User: The target is an adenylyltransferase SoFic-like C-terminal domain-containing protein from Bacteroidota, possibly just one domain of it: MLEMIPFTANKGLNLLNQVNGLMQTFTDEVKETLPKVYSKDLIEILFKLPYTKCQYLIDAGLGNPKTVGNYLNELEEAGFLTSEKVEKEKQYLNYKLMEILENS

The starting binder is this nanobody: QVQLVETGGGLVQPGGSLRLSCTASGFTFRYYFMNWVRQAPGKGLEWLSGINPNGRYTYYVDSVKGRFTISRDNAKNTLYLQMNSLQPDDTAVYFCARSDYPPGRTVDGLDYWGQGTQVTVSS

This is the structural model for those sequences.
């Protein structure tokens, strides 16, 4: 019995388009709602991997631990990120990015 | 497909309490900011409350602060609204809704809605 294959999809191109679209929306909304938190380098870090730690921002030169922790907490409170503990470390999830990656 | 189903509405006397539930399917519930909205007879949609994906942050319109409590159980894919001290002007259809991205605290940022559950507060 033959299995029906409903369509052929270009998943690689669709994934890139979705990530680029999300990155643009994320950038525009952070600039509008959290202008003091926004930087291009911050957005790039948040889109490099779906999870971010304070240390990644410190290593990129975005501030001391208190400053970068405040950035991530403000992003979480505004609804851009959600946090969880993984192996006793607080990590911030870019949940819309994770959804795109998991469903592609 | 995204599906949100509200339950727990009904008739209650002034001063009474109800707990609404919203069961979610068709998406990764724990990734989404979730909301309660109501529509009273002859009125527009009113955003009431929201909760972030892990439940750490909750938000309320001033008219329900102290009386309503939003919560979620991500293991059960369920959103809750505990409503206490209900009054006749709380009579409405209550909807749960998922935020579009980025989440706002308004009805304009909501992409999927349940069918609603009727709450009637009357003596």
């Amino acid at each position: 019995m033959l299995e029906m294959i409903p369509f052929t999809a270009n998943k690689g191109l669709n994934l890139l388009n979705q990530v680029n679209g999300l990155m643009q929306t994320f950038t525009d909304e952070v600039k509008e709602t959290l202008p003091k938190v926004y930087s291009k380098d911050l957005i790039e870090i948040l889109f490099k991997l779906p999870y971010t730690k304070c240390q990644y921002l410190i290593d990129a030169g975005l501030g001391n631990p208190k400053t970068v922790g405040n950035y991530l907490n403000e992003l979480e409170e505004a609804g851009f990120l959600t946090s969880e503990k993984v192996e006793k470390e607080k990590q911030y999830l870019n949940y819309k990015l994770m959804e795109i990656l998991e469903n592609s | 497909q995204v599906q949100l189903v509200e339950t727990g509405g009904g008739l209650v006397q002034p001063g009474g309490s109800l707990r609404l539930s919203c069961t979610a399917s068709g998406f990764t519930f724990r990734y989404y900011f979730m909301n309660w909205v109501r529509q009273a007879p002859g009125k527009g949609l009113e955003w009431l409350s929201g909760i972030n994906p892990n439940g750490r942050y909750t938000y309320y319109v001033d008219s329900v602060k102290g009386r309503f409590t939003i919560s979620r159980d991500n293991a059960k894919n369920t959103l809750y609204l505990q409503m206490n001290s209900l009054q006749p002007d709380d009579t409405a259809v209550y909807f749960c809704a998922r935020s579009d991205y980025p989440p706002g605290r308004t009805v304009d940022g909501l992409d999927y809605w349940g069918q609603g559950t009727q709450v009637t507060v009357s003596s």

Where do they meet?

Reply: The nanobody covers a largely helical surface, where the target's Leu22, Phe26, Phe80 and Tyr95 offer hydrophobic contact amid glutamates. Numbering is sequential along each chain, with no antibody scheme. All structures and binding effects here are computed predictions, not measurements.

User: What does N52L do in CDR2?

Reply: Predicted binding is much weaker than for the parent sequence, meaning the best design so far. The binder's Asn52 only grazes target Glu76 and Thr82, yet with leucine no reliable complex emerges. Such light contacts don't explain the loss.

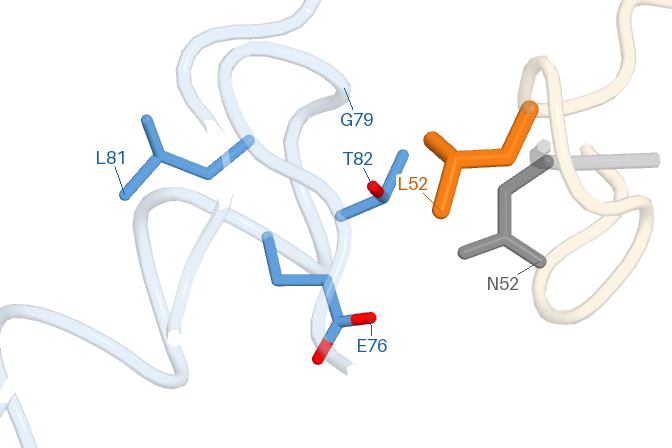
N52L near target Glu76 and Thr82, with the old side chain gray, the new one orange and target residues blue. The close-ups each come from a single predicted structure, whose polar contacts are dashed; only those that persist from model to model count as bonds in the text.

User: How about Y57N with Y101I?

Reply: This is a large predicted loss. The binder's Tyr57 rests against target Glu76 and Glu77, while its Tyr101 nestles among target Leu22, Phe26, Phe80, Tyr95 and Lys96. The design has no dependable placement, perhaps because smaller side chains cannot replace those broad rings.

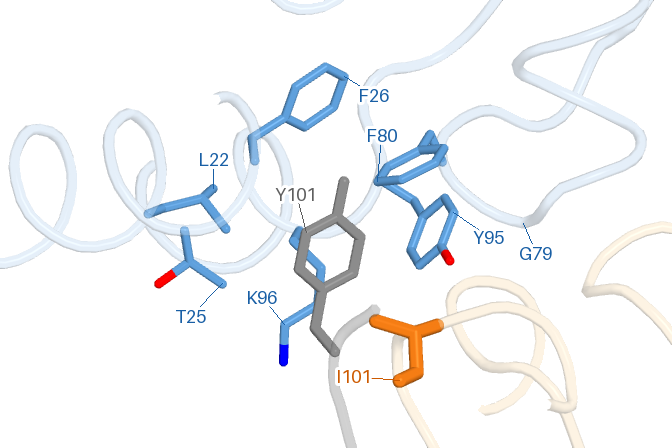
Y101I overlaid on the parent pose, near target Leu22, Phe26, Phe80 and Tyr95.

User: And P53M with P103E?

Reply: The design is predicted to bind far more weakly. In the parent sequence, Pro53 meets target Thr82 and Tyr95, and Pro103 meets target Gly79. The new contacts are uncertain. Removing prolines may loosen both loops, though neither change is isolated.

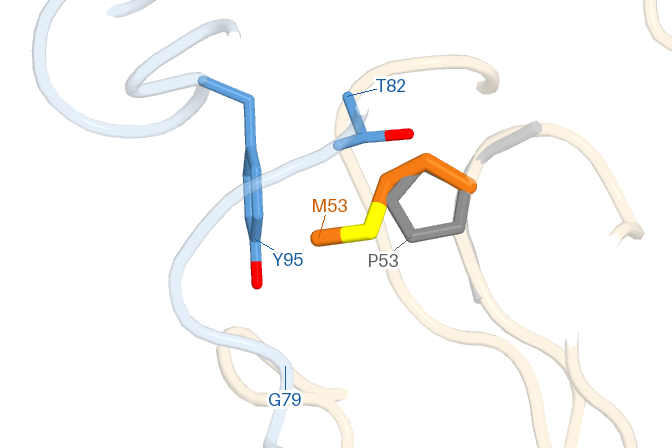
P53M overlaid on the parent pose, near target Thr82 and Tyr95.

User: What about Y31F with P103I?

Reply: Predicted binding is weaker. Binder Phe31 keeps tyrosine's contacts with target Leu93, Tyr95, Met98 and Glu99, but loses the packing and hydrogen bond with Glu102. Binder Ile103 reaches target Ala78 as well as Gly79, and binder Asp100 gains a salt bridge to target Lys96. Either change could be responsible for the loss.

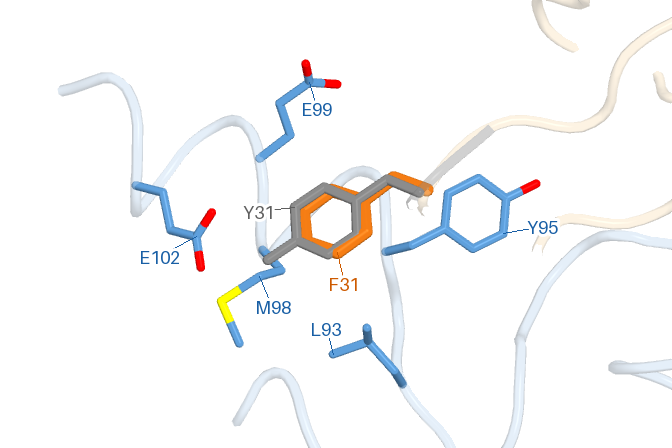
Y31F beside target Tyr95, Met98, Glu99 and Glu102.

User: How does Y57A with P103S fare?

Reply: It gives a large predicted loss, with no trustworthy pose. Alanine probably cannot cover target Glu76 and Glu77 as tyrosine does, and serine may slacken the loop over target Gly79. The two effects can't be separated.

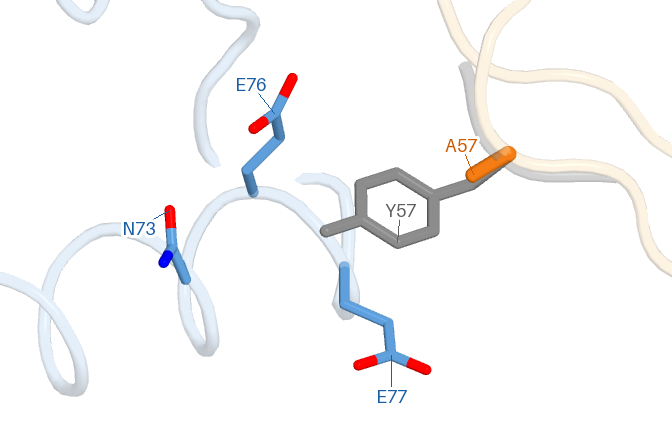
Y57A overlaid on the parent pose, near target Glu76 and Glu77.

User: What happens with R105N in CDR3?

Reply: Predicted binding is far weaker. Binder Arg105 merely brushes target Glu77, so direct contact says little about why the pose becomes uncertain. Its positive charge may suit this acidic surface at longer range.

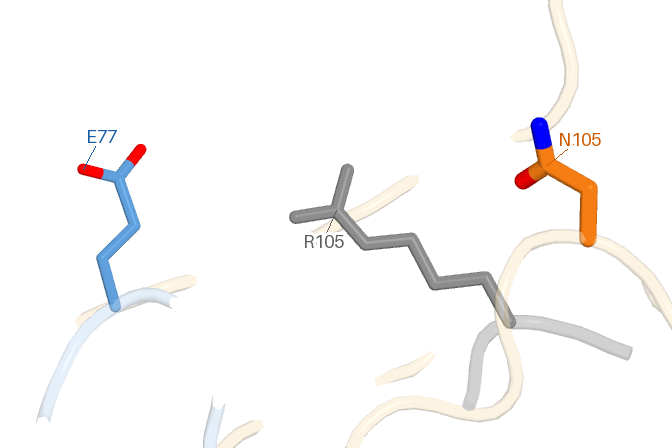
R105N overlaid on the parent pose, near target Glu77.

User: And Y57D together with P103Q?

Reply: This design is predicted to bind much more weakly, and its placement is unreliable. Aspartate would bring negative charge beside target Glu76 and Glu77, plausibly repelling them, although losing the proline against target Gly79 may also matter.

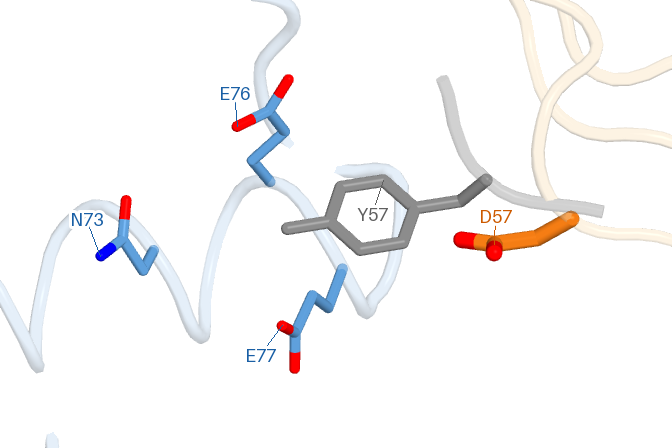
Y57D beside target Asn73, Glu76 and Glu77.

User: What does Y31N do in CDR1?

Reply: The predicted loss is large. Binder Tyr31 spans target Leu93, Tyr95, Met98, Glu99 and Glu102, and with asparagine no convincing complex forms. A short amide can hydrogen-bond, but probably cannot supply the ring's packing surface.

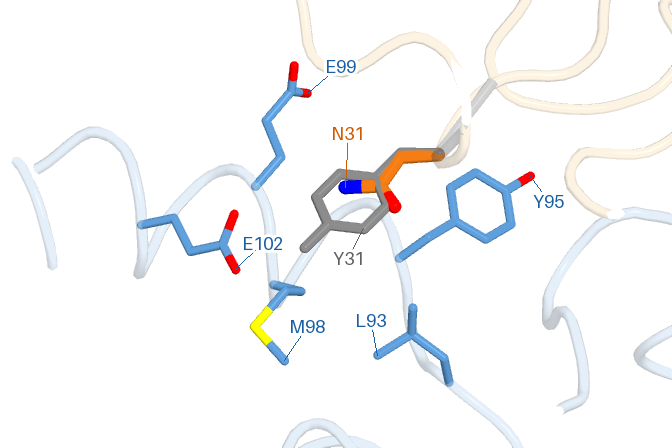
Y31N overlaid on the parent pose, near target Tyr95, Met98 and Glu102.

User: How about G104R?

Reply: Predicted binding is stronger. Binder Gly104 has no lasting contact with the target, whereas arginine forms a salt bridge with target Glu29. The long, positive side chain apparently exploits a charge that glycine cannot reach. G104R joins the parent sequence.

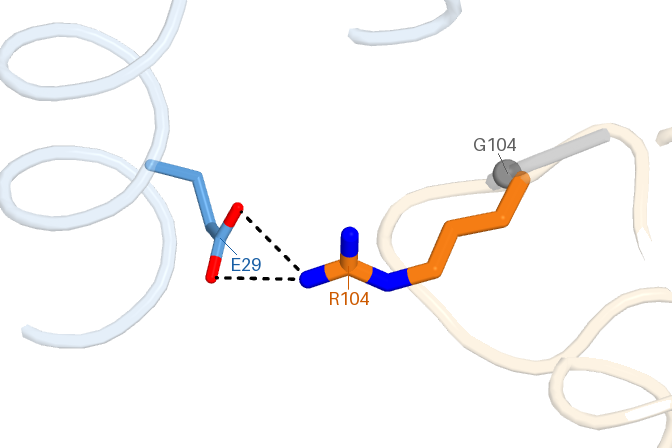
G104R beside target Glu29.

User: What about Y57R?

Reply: It brings a large predicted loss. Arginine looks complementary to target Glu76 and Glu77, but no clear pose results. Tyrosine's flat ring lying against those glutamates seems to matter more than opposite charge.

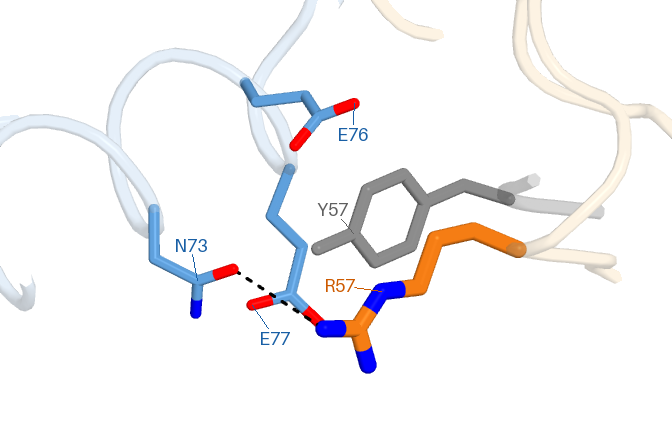
Y57R beside target Asn73, Glu76 and Glu77.

User: And T28S with N52L?

Reply: The design is predicted to bind far more tightly, and becomes the parent sequence. Binder Leu52 presses against target Glu76, which asparagine only skims. Binder Ser28 lightly touches target Glu99 and Asn103, where threonine has no consistent contact.

Elsewhere, binder Arg30 gains a salt bridge to target Glu102, and binder Asn54 trades hydrogen bonds to target Glu76 and Thr82 for packing against Thr82. Binder Tyr31 leaves target Leu93. Since N52L alone is a large predicted loss in the starting nanobody, context evidently matters: T28S, the inherited G104R, or both may make the difference.

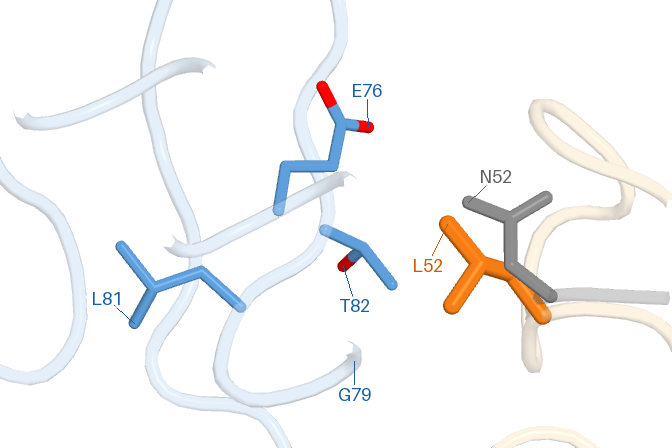
N52L beside target Glu76, Gly79 and Thr82.

User: How does P102F fare?

Reply: Predicted binding is much weaker. Binder Pro102 lies against target Glu29 and Phe80; phenylalanine instead meets Leu22, Phe26, Phe80 and Lys96. Binder Tyr101 loses target Phe26 and a hydrogen bond to the Phe80 backbone, while binder Tyr32 loses its bond to target Lys96. The new ring seems to compete for an occupied patch.

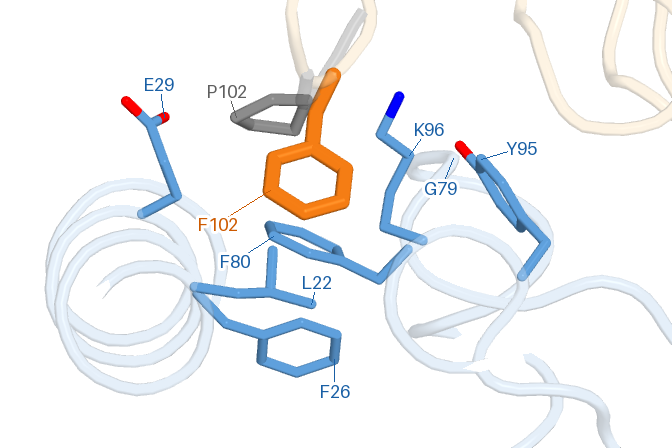
P102F among target Leu22, Phe26, Phe80 and Lys96.

User: What happens with P103L?

Reply: A large predicted loss follows. Leucine retains proline's contact with target Gly79, and some contacts appear elsewhere. However, binder Tyr101 and Tyr32 again lose those hydrogen bonds, and binder Tyr31 leaves target Tyr95. Proline's rigidity may help align the wider interface.

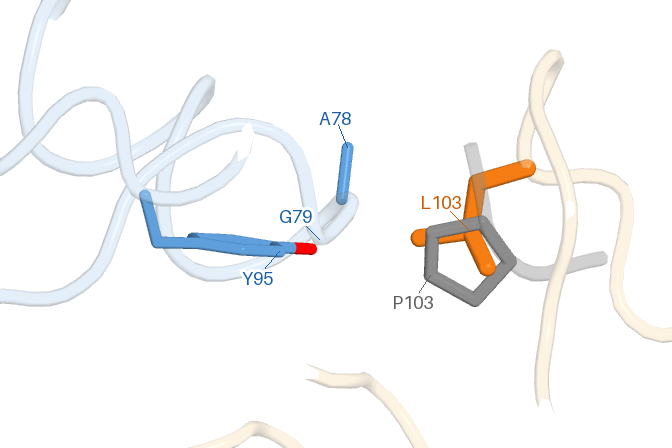
P103L near target Ala78, Gly79 and Tyr95.

User: And L52M?

Reply: This design is predicted to bind far more weakly. Methionine keeps target Glu76 and adds packing against Gly79 and Thr82, while binder Asp100 engages target Tyr95 and Lys96. But binder Asn54 and Tyr101 lose their hydrogen bonds to the target backbone at Ser83 and Phe80, and Tyr101 leaves target Leu22. The added contacts apparently cannot compensate.

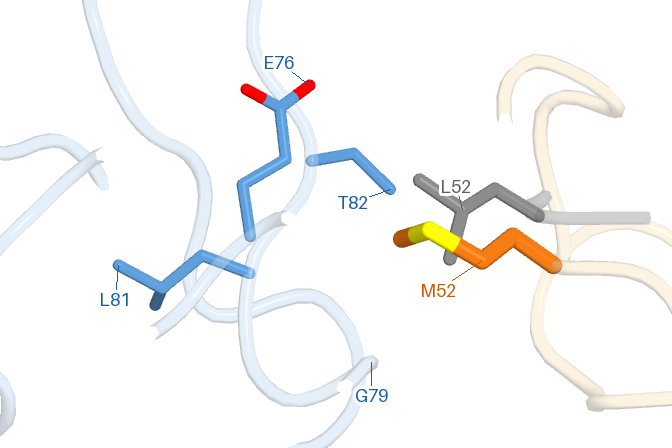
L52M beside target Glu76, Gly79 and Thr82.

User: What about Y31F by itself?

Reply: Predicted binding is essentially unchanged, and the parent sequence keeps tyrosine. Phenylalanine still covers target Tyr95, Met98, Glu99 and Glu102, giving up only the hydrogen bond to Glu102. Together with Y31N, this suggests that the ring matters more than its hydroxyl.

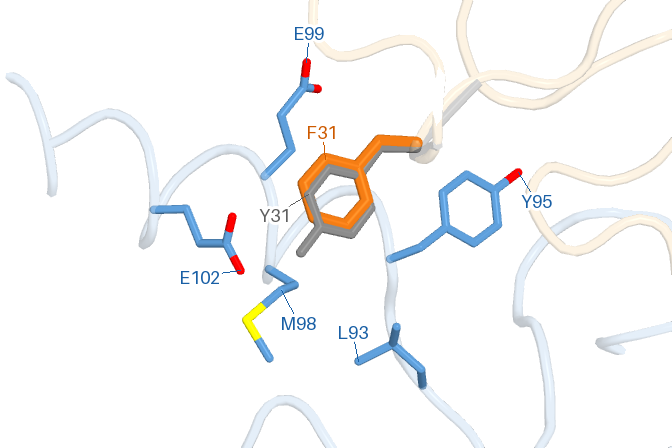
Y31F near target Tyr95, Met98, Glu99 and Glu102.

User: What does R56G do?

Reply: It yields a predicted gain and enters the parent sequence. Binder Arg56 packs and forms a salt bridge with target Glu76, but also sits near the positive target Lys90. Glycine gives up these interactions, while binder Leu52 gains packing against target Gly79, and binder Tyr59 against target Glu77. Relief from repulsion, or a freer backbone, may let CDR2 settle.

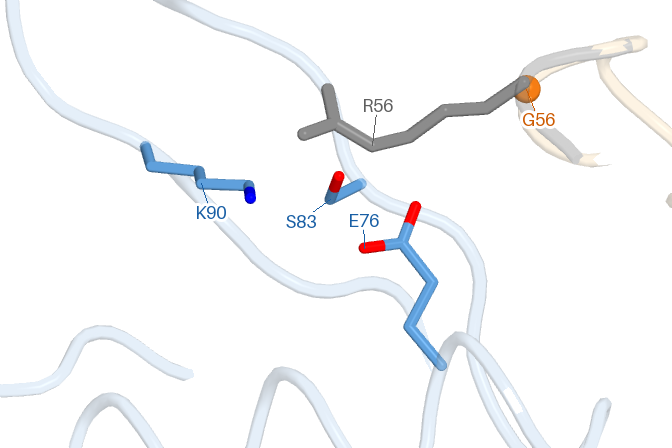
R56G near target Glu76, Ser83 and Lys90.

User: How does Y57R fare in this background?

Reply: Predicted binding is again much weaker. Without the ring against target Glu76 and Glu77, the complex is poorly defined. Binder Arg56 is now gone, so adjacent arginines alone are unlikely to explain the earlier Y57R result.

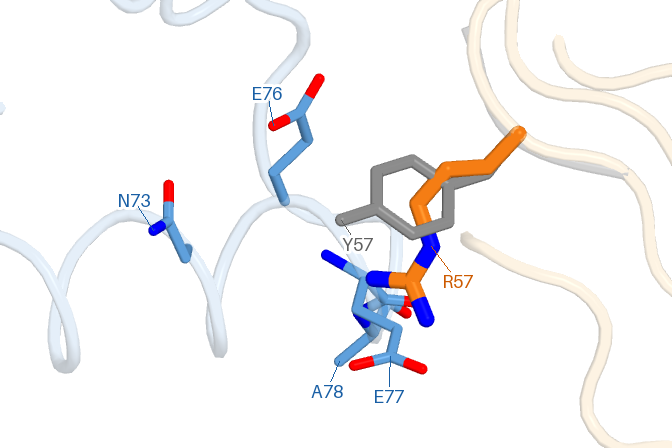
Y57R overlaid on the parent pose, near target Glu76 and Glu77.

User: And N54H?

Reply: The result is a large predicted loss. Histidine still touches target Thr82, but hydrogen-bonds to target Glu84 instead of the Ser83 backbone. Binder Tyr31 loses target Tyr95, and binder Leu52 loses target Thr82. The bulkier ring may nudge the loops out of position.

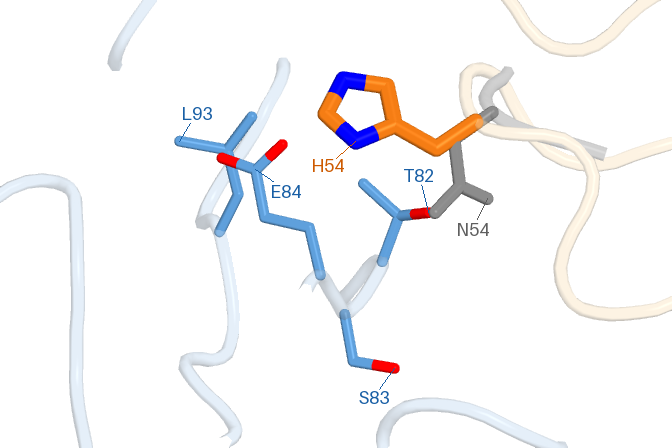
N54H beside target Thr82, Ser83 and Glu84.

User: Which design is best overall?

Reply: The one carrying T28S, N52L, R56G and G104R. It is predicted to bind far more tightly than the start, with a confidently modelled interface: QVQLVETGGGLVQPGGSLRLSCTASGFSFRYYFMNWVRQAPGKGLEWLSGILPNGGYTYYVDSVKGRFTISRDNAKNTLYLQMNSLQPDDTAVYFCARSDYPPRRTVDGLDYWGQGTQVTVSS

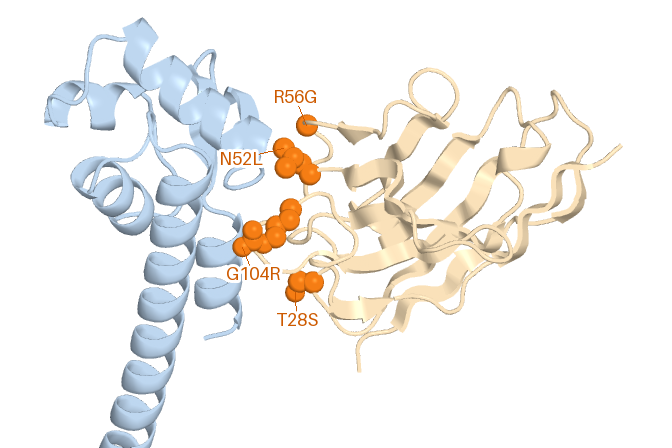
The final complex, with the target pale blue, the binder pale orange and side chains that differ from the start as orange spheres.

User: What does this target want from a binder?

Reply: The predictions favor aromatic rings at binder positions 31, against target Tyr95 and Met98, and 57, across target Glu76 and Glu77. Binder Tyr101 fills the hydrophobic patch around target Phe26 and Phe80, though it is never changed alone.

They also favor keeping binder Pro102 and Pro103, and the hydrogen bonds from binder Asn54 and Tyr101 to the target backbone. Leucine suits binder position 52 better than methionine, but appears in a predicted gain only alongside Ser28 and Arg104.

Charge is favored selectively: arginine at binder position 104 pairs with target Glu29, and binder Arg105 is worth retaining, while glycine does better than arginine at 56, near target Lys90. The predictions argue against small or charged replacements for binder Tyr57, and against added bulk that makes new contacts at the expense of those backbone hydrogen bonds.